The target was an ABM domain-containing protein from Actinomycetota.

Target sequence: MADLNYIDWHIHPFRAERWLEIWRPALDRALAYNARSCYLTRDIDDPLHFRQVTVWDDHTDFERYWYSDEIAALREAAINYFNKPLLPSWHTVAVDAAPVETP

Starting minibinder sequence: SPEQDAQDVVSFEYVVRRIQQFIDEVHDPRLRGQVTVDDAYTVLIRAAFVAAYVREKGDRGPVSAALRDRFLRLNAELLRVAAAFIRANQ

Here is the predicted structure of the unmutated complex.
Amino acid sequence: MADLNYIDWHIHPFRAERWLEIWRPALDRALAYNARSCYLTRDIDDPLHFRQVTVWDDHTDFERYWYSDEIAALREAAINYFNKPLLPSWHTVAVDAAPVETP
Amino acid sequence: SPEQDAQDVVSFEYVVRRIQQFIDEVHDPRLRGQVTVDDAYTVLIRAAFVAAYVREKGDRGPVSAALRDRFLRLNAELLRVAAAFIRANQ
Repeated sequence: MADLNYIDWHIHPFRAERWLEIWRPALDRALAYNARSCYLTRDIDDPLHFRQVTVWDDHTDFERYWYSDEIAALREAAINYFNKPLLPSWHTVAVDAAPVETP
Repeated sequence: SPEQDAQDVVSFEYVVRRIQQFIDEVHDPRLRGQVTVDDAYTVLIRAAFVAAYVREKGDRGPVSAALRDRFLRLNAELLRVAAAFIRANQ
């Protein structure tokens, strides 16, 4: 069963579009490190808050991704755009409510 | 660019709304207990970015004079309210 990794980004005002330009390549690259999928979501109630969700079969693949030279360089390029530390967290699927089959 | 202008307005309006909410929360006895010192520093940092934006853009930016004036009044009150709150809750 694949696990979800969450990273919350708290972006400075007026900086979100520029941050996305800088960070977008890092999101694209997660699949090259065997992530099953990558989502970047924007908080409806706080448009300066984004949540990066990546899905992994193996946590060590995320570690290779996150601490790779290319991703570390992109985090450094983004350093002046966010105001809270980046804290990866892991979640497993506790409930997977199946969609209702339609006849 | 029109796209950047639209996003600048989104950032500006959001921060103004959060300043008003912070002030209202601190003044409401039912909500004050949920407000943290981290909340105060967060809104102060965001307001400082908006103040810098106002200084840089003046009348030339995409933000209306009315919204800019509202920010300036709220920011003056924010500085007083946040300072008192941080002092009381450190």

All structures and outcomes described here were predicted by computation, and none was measured in an experiment.

The first mutant, Q7P+V10S+S11A+F12D, altered the binder's first helix, where Q7 had rested on target E17, V10 on target P47 and F12 on target F14. Binder S11 had touched target P13 and F14 and hydrogen-bonded to the latter's backbone. The mutant was less likely to bind, by the model, and could not be placed reliably on the target. A helix-breaking proline, a lost hydrogen bond or a charge beside an aromatic ring could each have been responsible.

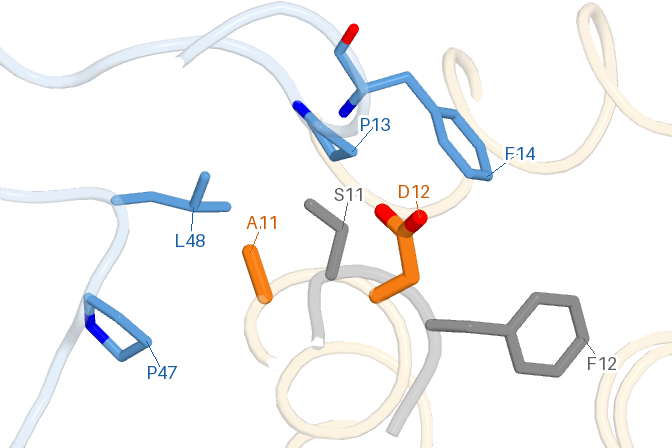
S11A and F12D near target P13, F14, P47 and L48, with old side chains in gray, new ones in orange and target residues in blue. The close-ups each come from a single predicted structure, whose polar contacts are dashed; only those that persist from model to model count as bonds in the text.

D8I, also made in the starting design, replaced an aspartate that lay against target F14. The calculation disfavored it. No dependable arrangement of the complex emerged, so the contacts could not explain why a hydrophobic neighbor suited the ring less well.

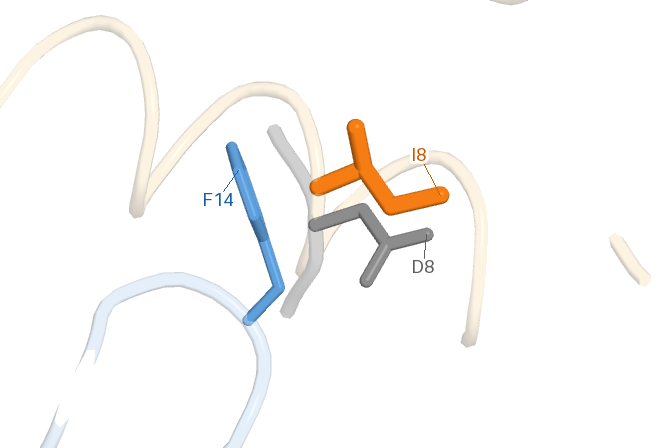
D8I beside target F14.

T42F+I45S changed the second helix, where T42 had only grazed target K84 and I45 had grazed target N83. The pair was predicted to boost binding greatly and became the running best. Binder F42 lay against target H10, N83 and K84, while S45 stayed marginal. Elsewhere, binder Q7 gained a hydrogen bond to target R42, and binder D38 lost its salt bridge to target K84. The ring may have filled unused space, but neither mutation was tested alone.

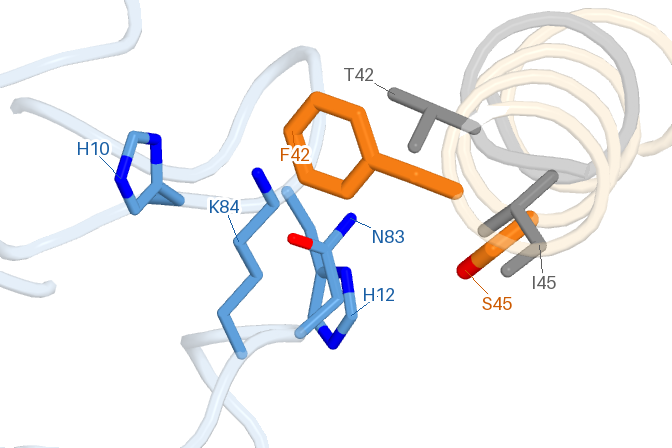
T42F and I45S with target H10, H12, N83 and K84.

D8V+F42L+S45D+Y53F replaced both new residues, along with binder D8 and Y53, which flanked target F14. This mutant was predicted to bind far more weakly than the running best, and its position on the target was uncertain. A smaller side chain at 42 or a new charge at 45 might have contributed, as might the changes around target F14.

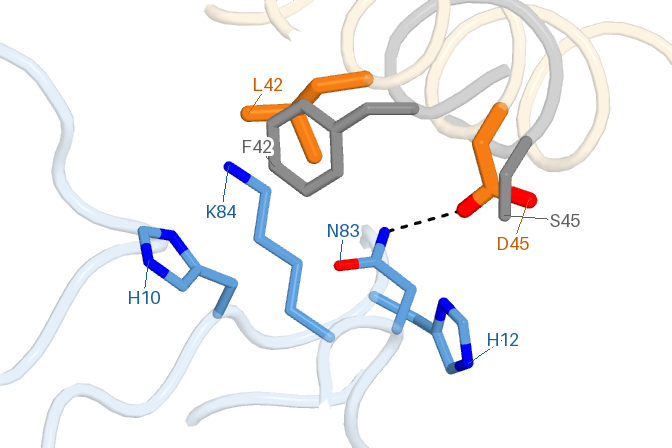
F42L and S45D with target H10, H12, N83 and K84.

In D8E+F12W+F42L+F49I, the first two positions had contacted target F14, the third target H10, N83 and K84, and the fourth target H12 and P13. The calculation strongly disfavored the combination and gave no trustworthy complex. Each mutation preserved charge or hydrophobicity, which suggested that shape mattered somewhere among them.

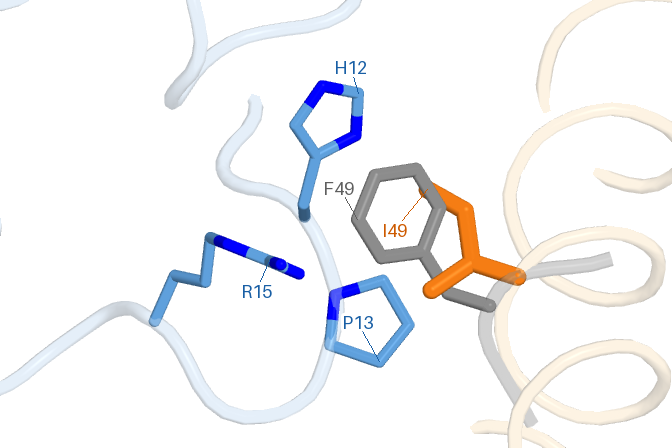
F49I with target H12, P13 and R15.

S11E put a longer, acidic side chain in place of the serine that touched target P13 and F14 and bonded to the F14 backbone. It was predicted to bind much more tightly and was carried forward with T42F+I45S. The glutamate kept the backbone hydrogen bond, reached target L48 and formed a salt bridge with target R42. Binder Q7 lost its contacts with target E17 and R42, and binder V15 left target P13. A carboxylate able to engage both the loop backbone and an arginine apparently outweighed those losses.

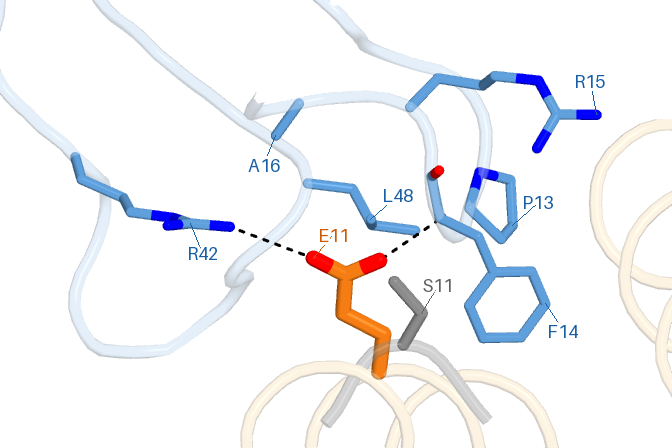
S11E with target P13, F14, R15, A16, R42 and L48.

E11T shortened the side chain that linked the target's F14 backbone and R42. The mutation was predicted to diminish binding. Threonine touched target P13, F14 and L48 but made neither polar interaction, probably for lack of reach and charge.

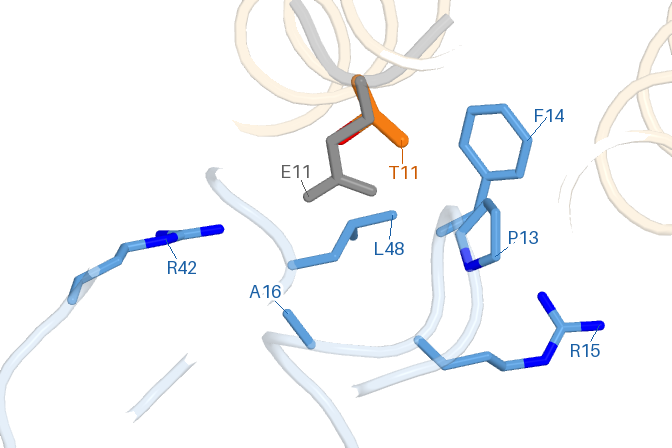
E11T with target P13, F14, R15, A16, R42 and L48.

F42V+F49L exchanged two binder rings for aliphatic groups. F42 had covered target H10, N83 and K84, and F49 had covered target H12, P13 and R15. By the model, the mutant was much less likely to bind. V42 only brushed target N83 and K84, L49 no longer reached target R15, and binder R46 lost its salt bridge to target D46. Reduced coverage by the second helix was a plausible cause, though the cost could not be divided between the mutations.

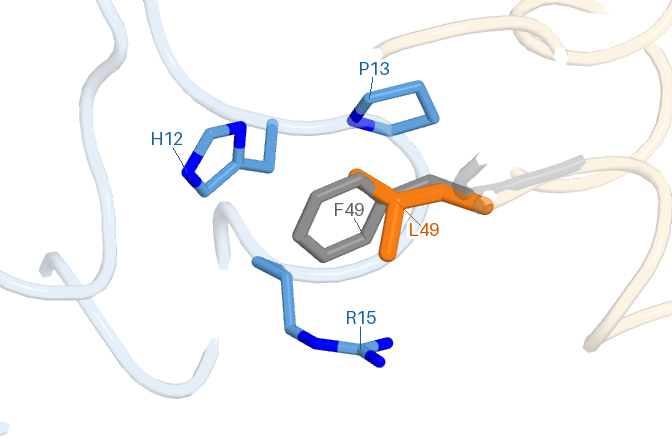
F49L with target H12, P13 and R15.

V50L enlarged a binder residue that sat against target P13 and F14. It was predicted to be tolerated, without gain, and the running best kept valine. Leucine touched the same residues, suggesting room for an extra carbon but little use for it.

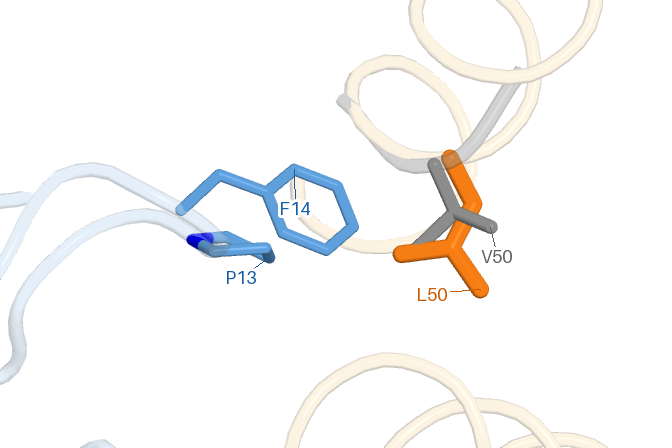
V50L with target P13 and F14.

Y53L replaced a second-helix tyrosine that leaned on target F14. This mutant was predicted to bind more weakly. Leucine still touched F14, although binder V50 lost contact with target P13. A broad aromatic surface probably complemented the target's phenyl ring better than a branched chain did.

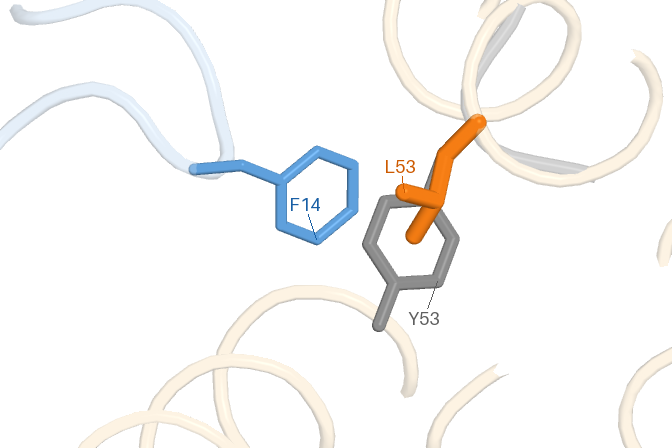
Y53L beside target F14.

P2A+Y14F+F42T+R46Q restored threonine in place of the ring on target H10, N83 and K84. Binder Y14 had hydrogen-bonded to target D46, binder R46 had formed a salt bridge with it, and P2 had no lasting contact. The calculation rated the mutant about level with the running best, which was retained. Binder F14 still lay on target D46, P47 and L48, and Q46 on target P13 and L48, while T42 touched only target K84. The polar bonds to D46 seemed dispensable. The contacts did not explain why losing the ring was tolerated, a caution against crediting T42F alone for the earlier gain.

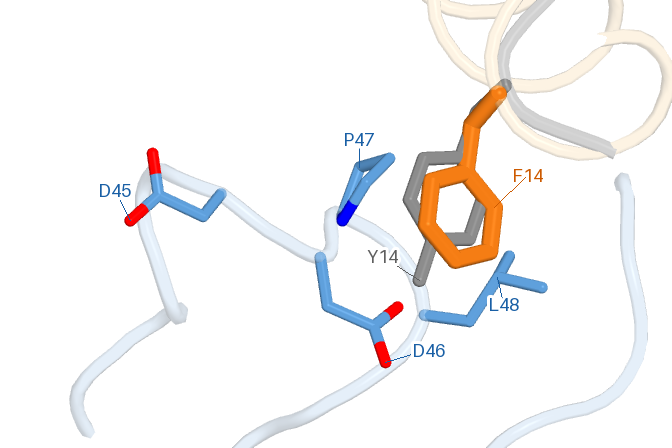
Y14F with target D45, D46, P47 and L48.

E11Q neutralized the glutamate paired with target R42 while nearly preserving its shape. The change was predicted to be damaging. Glutamine kept the bond to the target's F14 backbone and, like binder Q4, gained a hydrogen bond to target E17, but the salt bridge was gone. The comparison pointed to charge as part of glutamate's advantage.

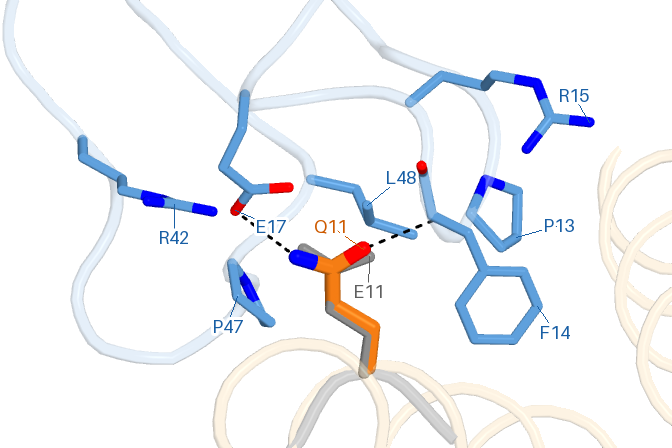
E11Q with target P13, F14, R15, E17, R42, P47 and L48.

Q4Y+Y14I+R46I+Y53W changed a glutamine that skimmed target E17, the tyrosine and arginine bonded to target D46, and the tyrosine on target F14. It was predicted to diminish binding sharply. Binder Y4 hydrogen-bonded to target E17, binder R17 bonded to the target's D45 backbone, and W53 stayed on target F14. However, I14 touched only target P47 and I46 only target P13, while binder F12 and F42 lost target F14 and H10, respectively. The new hydrogen bonds apparently could not offset thinner packing, including that around target L48.

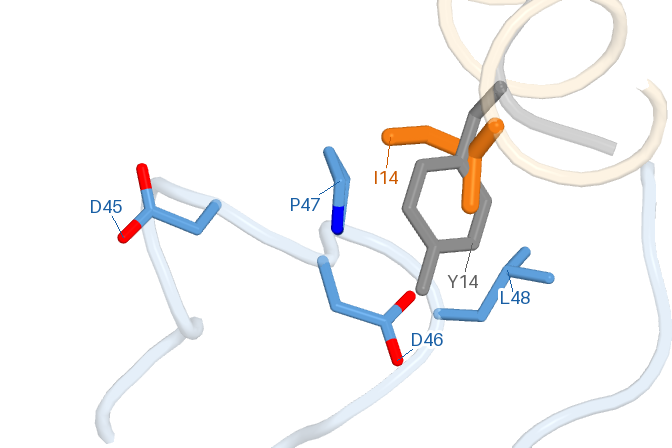
Y14I with target D45, D46, P47 and L48.

Y14H+S45N+R46L+R87A again replaced the partners of target D46. Binder S45 had been just within reach of target H12 and N83, and R87, in the third helix, had no consistent contact. The combination was predicted to be advantageous and became the running best. Binder H14 kept the hydrogen bond to target D46 and the packing on P47 and L48. L46 gave up the salt bridge but still covered target P13 and L48, and N45 gained a hydrogen bond to target H12, although binder F42 left target H10. Adding that bond while preserving most of the packing may have helped, but no mutation was isolated.

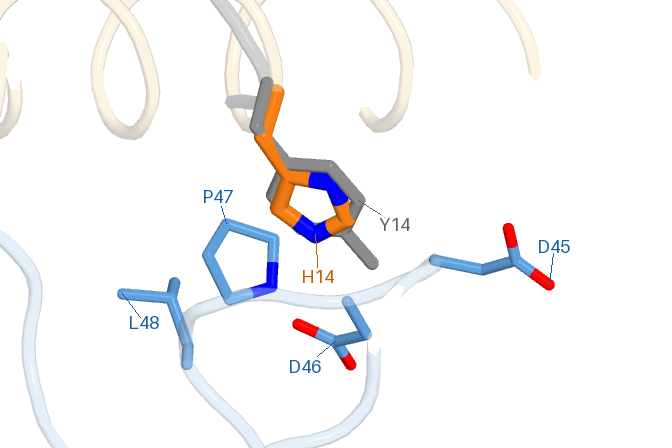
Y14H with target D45, D46, P47 and L48.

F49A+Y53N removed the binder rings lying on target H12, P13 and R15 and on target F14, respectively. The calculation disfavored it relative to the new running best. A49 reached only target P13, N53 still touched target F14, and binder N45 lost its bond to target H12. The small side chains probably enclosed this loop less completely.

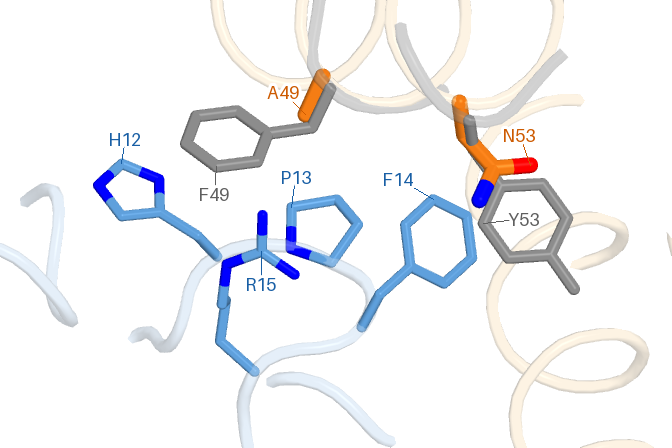
F49A and Y53N with target H12, P13, F14 and R15.

E11F substituted a ring for the glutamate that bonded to the target's F14 backbone and R42 and touched its P47 and L48. The mutant was far less likely to bind, by the model, and had no well-defined placement. A phenyl group could supply neither polar interaction and may also have been too bulky.

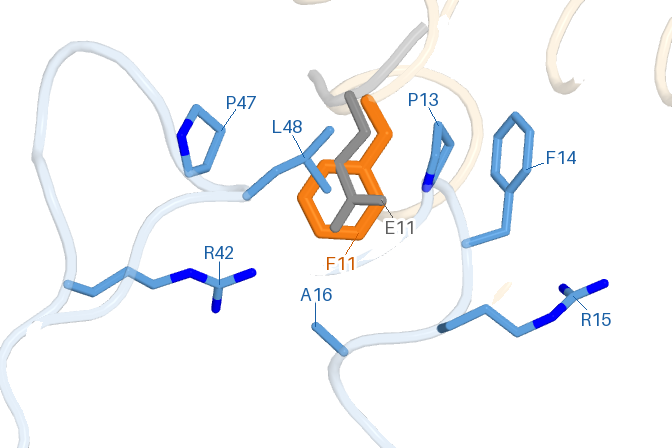
E11F with target P13, F14, R15, A16, R42, P47 and L48.

The best design overall carried S11E+Y14H+T42F+I45N+R46L+R87A. The calculation strongly favored it over the starting design and modelled its interface with confidence.

Final sequence: SPEQDAQDVVEFEHVVRRIQQFIDEVHDPRLRGQVTVDDAYFVLNLAAFVAAYVREKGDRGPVSAALRDRFLRLNAELLRVAAAFIAANQ

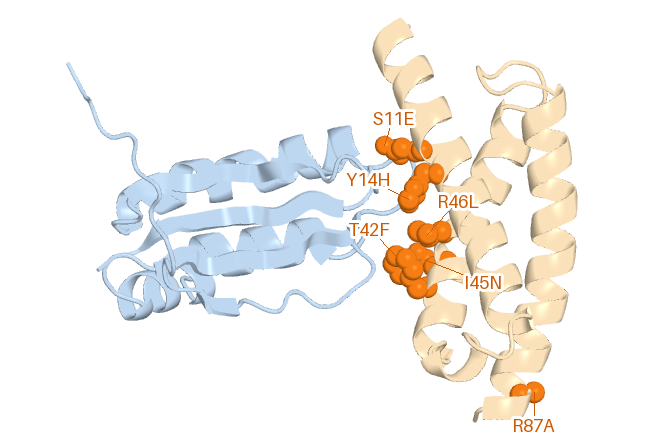
The final complex, with the target in pale blue, the binder in pale orange and side chains that differ from the start as orange spheres.

Against this target, the predictions favored a binder that surrounded the H12 to R15 loop with two helices. The clearest preference was for glutamate at binder position 11, joining the target's F14 backbone to R42; serine, threonine, glutamine and phenylalanine all fared worse. Around target F14, tyrosine was preferred to leucine at binder position 53 and aspartate to isoleucine at 8, while 50 accepted valine or leucine.

Evidence from combined mutations was less direct. It favored phenylalanine at binder positions 12 and 49 and, less certainly, at 42; a ring at 14 against target D46, P47 and L48; a small neutral polar residue at 45 near target H12; and a side chain at 46, not necessarily charged, that spanned target P13 and L48. The predictions argued against neutralizing binder position 11, stripping several aromatic rings together, or trading central packing for peripheral hydrogen bonds.